Designing a minibinder for a tetratricopeptide repeat protein

A phenylalanine projects from a helix of our target, a tetratricopeptide repeat protein from Pseudonocardiaceae, beside a stretch of alanines and leucines. A helical minibinder of 94 residues lies across this surface. All structures and binding effects described here are computed, not measured.

Target sequence: MTTTRPAPTCQAALVLFRRHNLTGAAAALDSLGYIDQHTGHHDQAVHHYRQALTLCRAHGNTYFAANTLDRLGHAHVALGERVAAEAVWQEALELYRTQGRDHDAERVQVHLATP

Starting binder: ESEEDREEMRRLMREWAELILKMLEKFREFKESTDPNSEKLRDIKEELKQKVQEAKRLMKSNFGVDPEDLFAEFYDDDAMELFGEFSDDDDDDE

The predicted pose of the binder on its target:
Amino acid sequence: MTTTRPAPTCQAALVLFRRHNLTGAAAALDSLGYIDQHTGHHDQAVHHYRQALTLCRAHGNTYFAANTLDRLGHAHVALGERVAAEAVWQEALELYRTQGRDHDAERVQVHLATP
Amino acid sequence: ESEEDREEMRRLMREWAELILKMLEKFREFKESTDPNSEKLRDIKEELKQKVQEAKRLMKSNFGVDPEDLFAEFYDDDAMELFGEFSDDDDDDE
Repeated sequence: MTTTRPAPTCQAALVLFRRHNLTGAAAALDSLGYIDQHTGHHDQAVHHYRQALTLCRAHGNTYFAANTLDRLGHAHVALGERVAAEAVWQEALELYRTQGRDHDAERVQVHLATP
Repeated sequence: ESEEDREEMRRLMREWAELILKMLEKFREFKESTDPNSEKLRDIKEELKQKVQEAKRLMKSNFGVDPEDLFAEFYDDDAMELFGEFSDDDDDDE
């Protein structure tokens, strides 16, 4: 039995790579923020998370944007910036609800309720 | 098919590789200044492993680019060795 995948055309491959690369770049920036947060560089974490959000919004990836907003809230708390944390968590909560992600929404609600 | 399309793909691959290598660089710096048994170090290593494996897969399978060649354009042998540590490849080359 022979199984083959059709080779993508050059134009189709470029469209797929642009979509995947922008998603990959946003994920890499989100991971850079995660590393900075866990190494105590909370200002840098906020910076990298915001860059990831910029790419998510430019790419239209609201699903991943919610993940990054969630992480960004924790970085703001580490800096003592509770108002900023609540703002980004409110946005994440709205996205999670719109996306039907009830478990994530409940988790973020707990964070918003915790002083 | 065009040369412009191929150059655009290569440029996007480089940008992505640069971000991955920045992550590896931060990891190395943290690893050198931290308890090797730190739970934070292990968590960061797992985060990086997924990104490196995804980058290798995309570069090889869809575009015919060897990630070691691309990364070698930008970083020294130490960065390339660290990149290899996050690969699922076997360590048989001796």

The binder's first helix runs from that phenylalanine, target F17, past L32 to T39, while its second lies along target A27, S31 and I35. Mutations always refer to the binder. Each mutant is built on and compared with the baseline, the best design so far.

We begin with E18K, K40E, K51R and N62E, which together are predicted to help binding. Positions 18 and 62 make no steady contact, and E40 only grazes target H38, where the lysine rested. R51 stays against target A27 and S31 but gives up a hydrogen bond to S31. These contacts do not explain the gain. All four mutations enter the baseline.

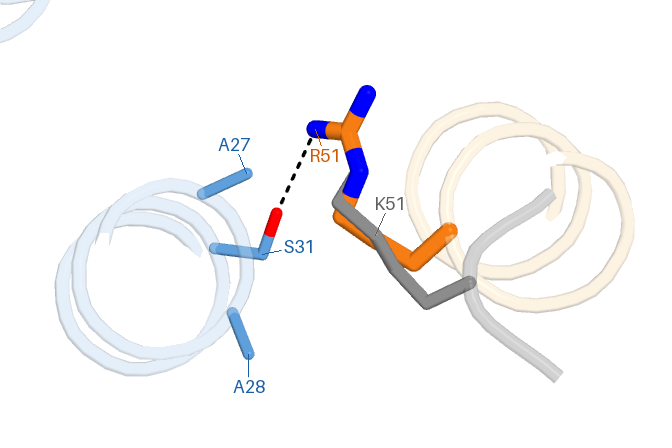
K51R near target A27, A28 and S31, with the old side chain gray, the new one orange and target residues blue. In every panel, a dashed line is a polar contact in that particular model; the description keeps to bonds found in a majority of the models.

When L58Y and G84E are introduced, predicted binding improves. Position 58, on the second helix, moves from target H20 to L22, while 84 stays clear of the target. The binder shifts, and its E8 trades a salt bridge with target R18 for one with R19, adding a hydrogen bond to H20. This new seating may account for the gain. Both mutations are kept.

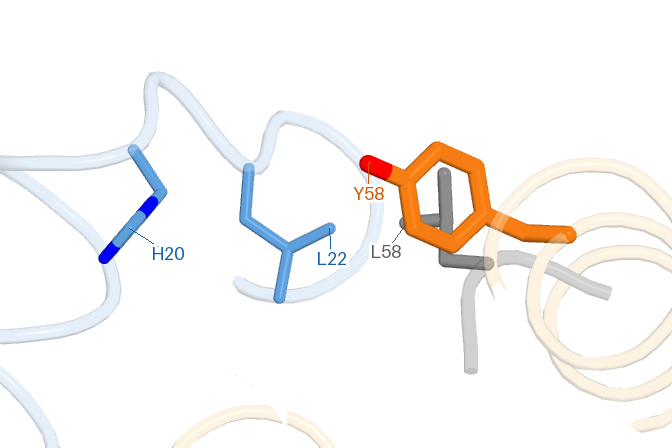
L58Y with target H20 and L22.

With E47V and R51L, modelled binding appears greatly diminished, and no reliable pose emerges. Both original side chains hydrogen-bond to target S31, and E47 forms a salt bridge with target R71. Hydrocarbon side chains can do neither, which plausibly outweighs relieving the repulsion between E47 and target D30. The baseline stands.

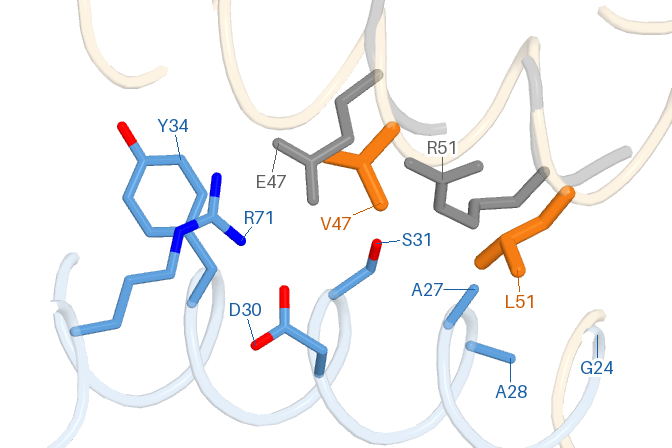
R51L and E47V laid onto the baseline pose, near target D30, S31 and R71.

W16R with L19I probably makes a worse binder, by prediction. On the first helix, arginine loses tryptophan's contact with target L22 and touches N21 instead. Isoleucine keeps target A25, A28 and L29 but misses F17 and L32. The pose shifts and binder E8 loses its polar partners. Poorer nonpolar coverage is a likely cause, and the pair is dropped.

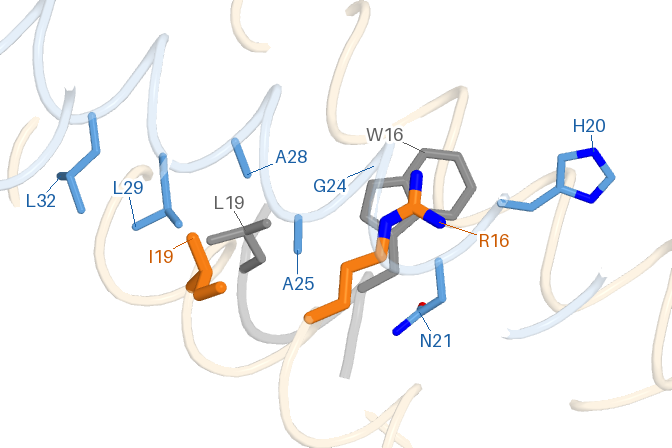
L19I and W16R near target N21, G24, A25, A28 and L29.

Next come E8D, E40D, I44R and E47H, predicted to hurt binding badly. No trustworthy pose is found. Aspartate may be too short for the bonds E8 makes to target R19 and H20, arginine puts charge against target Y34 and I35, and histidine cannot replace the salt bridge to target R71. We cannot apportion the blame, and none is kept.

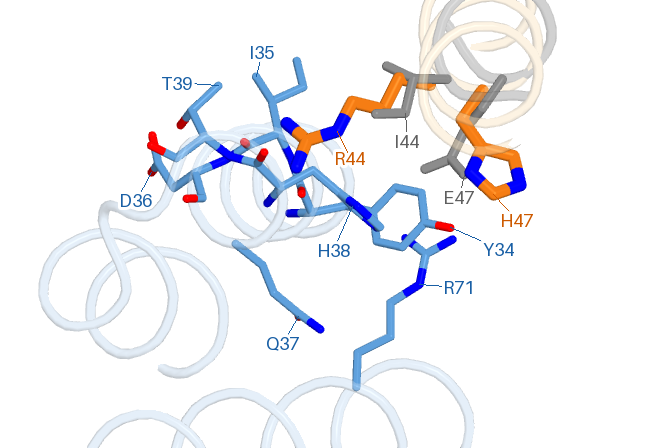
E47H and I44R laid onto the baseline pose, near target Y34, I35 and R71.

When M23L alone is introduced, predicted binding weakens sharply. Leucine retains methionine's contact with target L32 and adds S31, but elsewhere on the first helix E15 leaves target A13 and K26 stops pressing against target D36. Perhaps a branched side chain seats this helix less well than a flexible, unbranched one. Methionine stays.

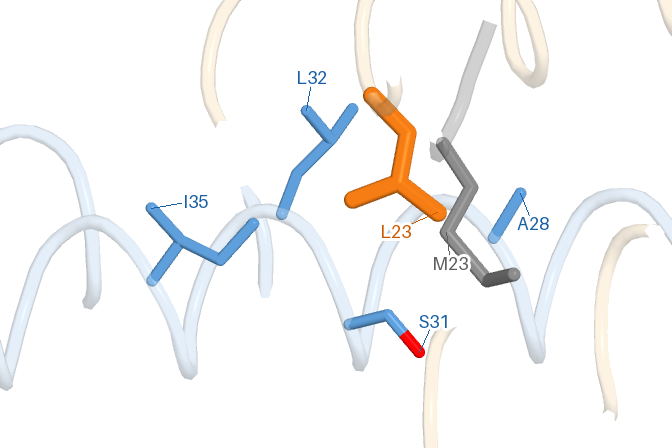
M23L among target A28, S31, L32 and I35.

In the presence of E15K and E40D, computed binding appears much diminished, with no dependable pose. In the baseline, E15 lies on target A13 and F17, and E40 on target H38. One mutation reverses a charge and the other shortens a side chain, and either could be responsible. Both are discarded.

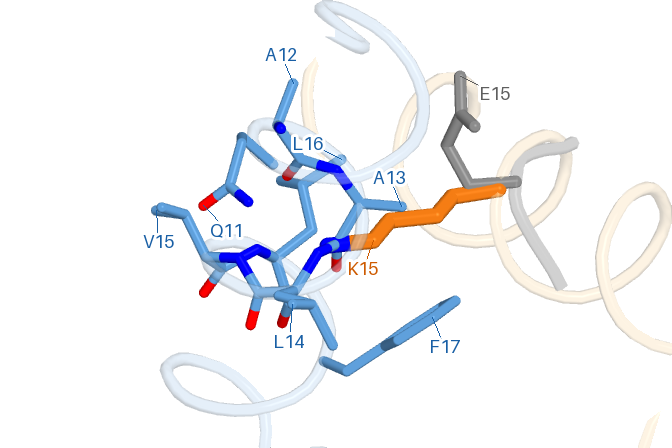
E15K laid onto the baseline pose, near target A13, L16 and F17.

R11Q is predicted to make a better binder. Arginine scarcely reaches target L16, whereas the shorter, neutral glutamine settles against it, and may be easier to hold beside a nonpolar residue. Binder W16 also gains a hydrogen bond to the backbone of target G24. Q11 joins the baseline.

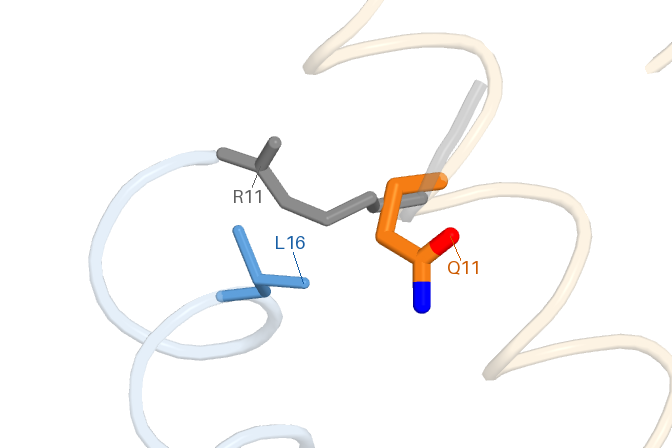
R11Q beside target L16.

Evaluating I44V with E54K gives a predicted gain in binding. Valine keeps target Y34 and I35 but releases H38, and position 54 has no steady contact either way. Binder R51 now forms a salt bridge with target D30 and touches F64, which may outweigh the loss of the new hydrogen bond from binder W16. Both mutations carry forward.

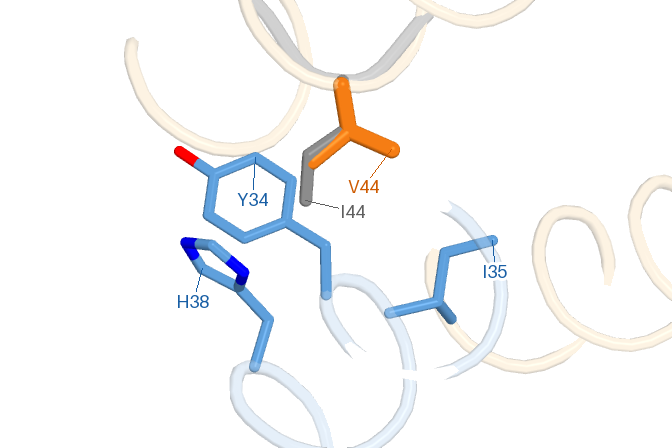
I44V with target Y34, I35 and H38.

Introducing L12Y weakens predicted binding severely. Tyrosine touches the same target residues as leucine: L16, F17, H20 and L22. Farther along the helix, however, binder W16, L19 and M23 lose target L22, A25 and A28, respectively. The larger ring seems to unseat its neighbors, so an unchanged set of partners need not mean an equal fit. Leucine stays.

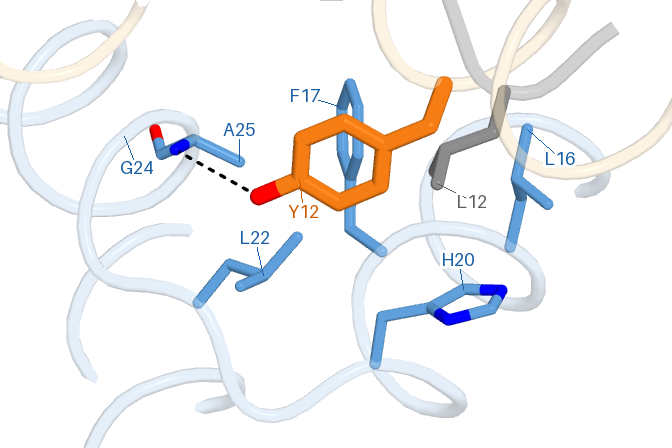
L12Y among target L16, F17, H20 and L22.

With R42K and A55L, modelled binding appears greatly reduced. Position 42 remains out of contact, while L55 reaches from the second helix to target A27 and A28, which alanine did not touch. Yet binder W16, L19 and M23 lose the same contacts as with L12Y. The added bulk may crowd the first helix, and the pair is set aside.

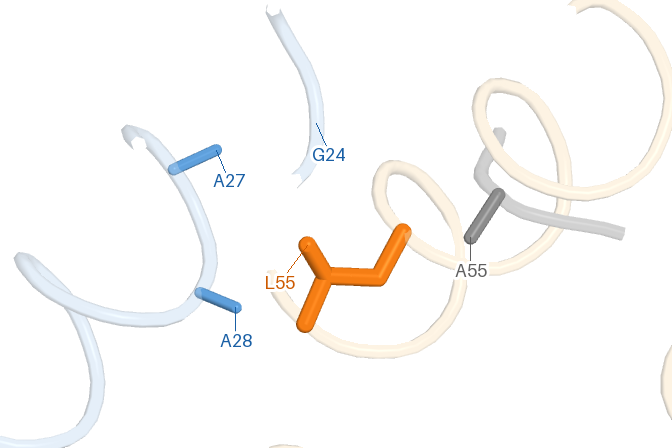
A55L near target G24, A27 and A28.

K31E with S87A is expected to give a worse binder. Neither position touches the target steadily, before or after. Binder W16 loses target G24 and binder M23 loses target A28, while other contacts form around target I35 and H38. The cause is unclear, and the baseline is unchanged.

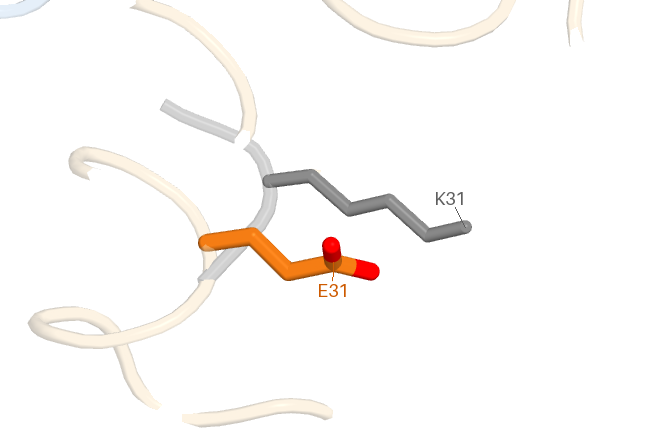
K31E, with no target residue close enough to be drawn.

The combination of L12I, E15Y, K22L and V44A is predicted to harm binding greatly, leaving no credible pose. It reshapes both residues 12 and 15 against target F17 and trims the side chain on target Y34 and I35. Leucine also cannot make the hydrogen bonds from binder K22 to target H48 and the A7 backbone. Any of these could matter, and all are rejected.

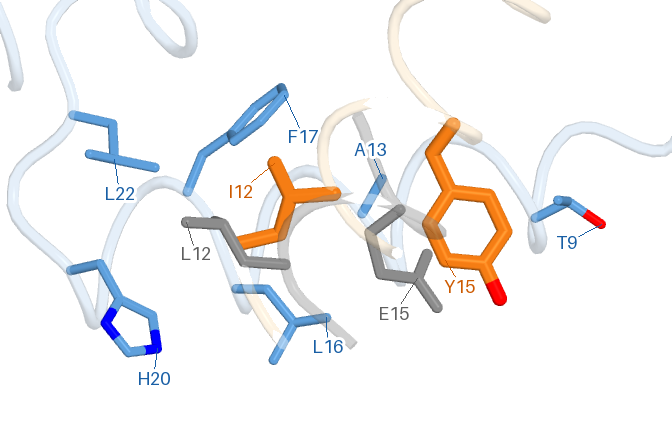
L12I and E15Y near target A13, L16, F17, H20 and L22.

When W16F is introduced, predicted binding weakens. Phenylalanine keeps target L22 and G24 and adds A25, but on the second helix V44 leaves target I35 and E47 loses its hydrogen bond to target S31. Tryptophan's broader ring may hold the whole binder in a better position, and it is retained.

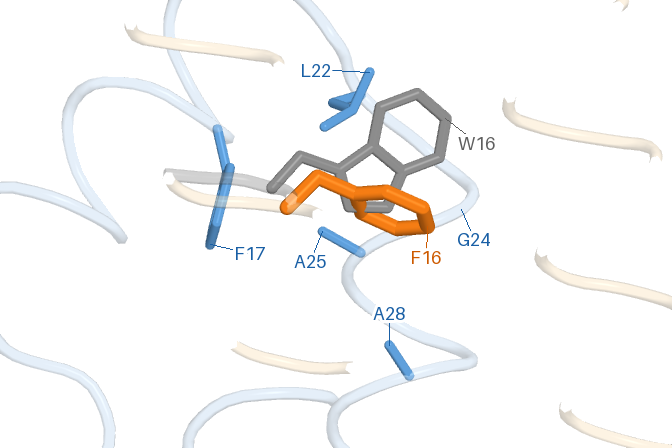
W16F near target L22, G24 and A25.

In the presence of K22E and M23L, computed binding appears diminished. Glutamate still lies on target L32 but loses the hydrogen bonds to target A7 and H48, as suits a carboxylate that cannot donate to a backbone carbonyl. Leucine exchanges target A28 for I35. Both changes are plausible costs, and neither is kept.

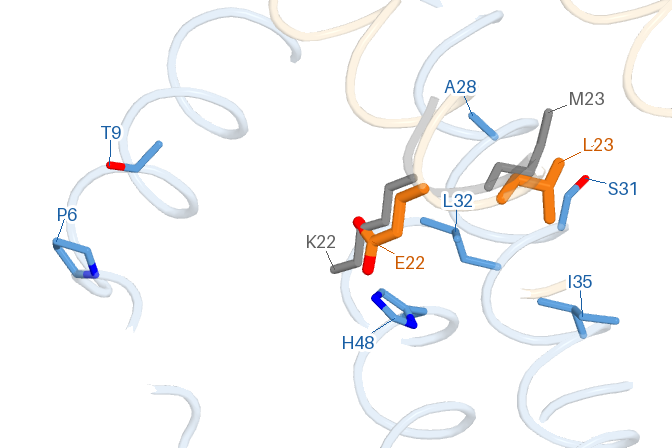
M23L and K22E near target A28, S31, L32, I35 and H48.

M23L with A55L probably makes a worse binder, according to the model. L23 again trades target A28 for I35, L55 touches target A27 and A28, and binder W16 slips off target L22. The penalty is milder than in the earlier mutants carrying either leucine, which the contacts do not explain. The baseline holds.

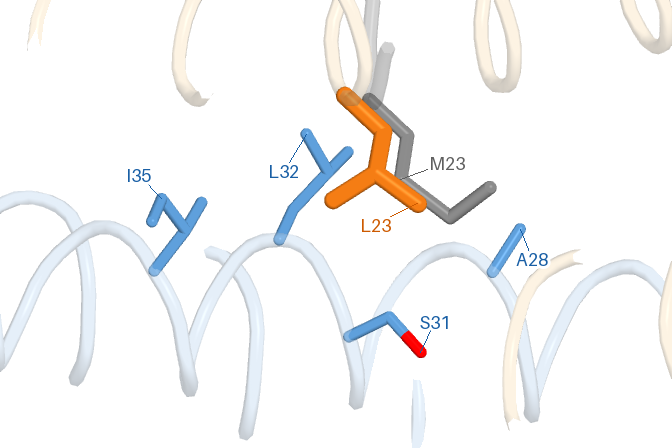
M23L against target S31, L32 and I35, with A28 nearby.

The best design therefore carries R11Q, E18K, K40E, I44V, K51R, E54K, L58Y, N62E and G84E. It is predicted to bind far better than the start, with a confidently modelled interface.

Final binder: ESEEDREEMRQLMREWAKLILKMLEKFREFKESTDPNSEELRDVKEELKQRVQKAKRYMKSEFGVDPEDLFAEFYDDDAMELFEEFSDDDDDDE

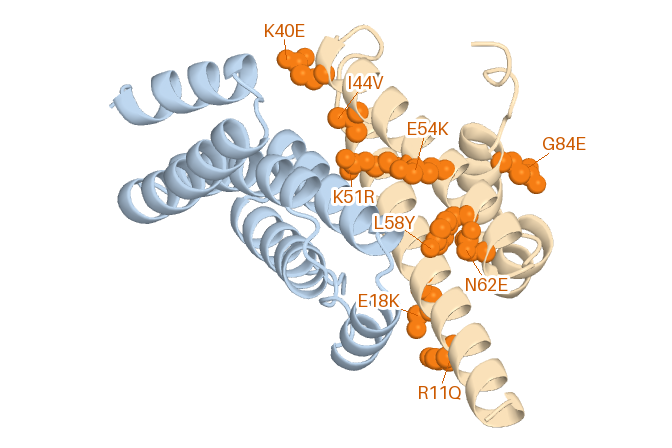
The final complex, with the target pale blue, the binder pale orange and the mutated side chains as orange spheres.

For this target, the predictions favor a closely fitted nonpolar stripe on the binder's first helix: L12 against target F17, W16 over target L22 and G24, L19 across the target's alanines and leucines, and M23 on target A28 and L32. Single mutations support leucine at 12, tryptophan at 16 and methionine at 23, along with neutral glutamine at 11 beside target L16.

Around that stripe, the favored design places complementary polar groups, though these are never tested singly. Binder E8 pairs with target R19, K22 with H48 and the A7 backbone, K26 with D36, E47 with R71, and R51 with D30. Binder V44 and L48 cover target I35, and Y58 rests on target L22. The predictions discourage extra bulk at 12 and probably 55, branching at 23, a smaller ring at 16, and stripping the polar pair at 47 and 51.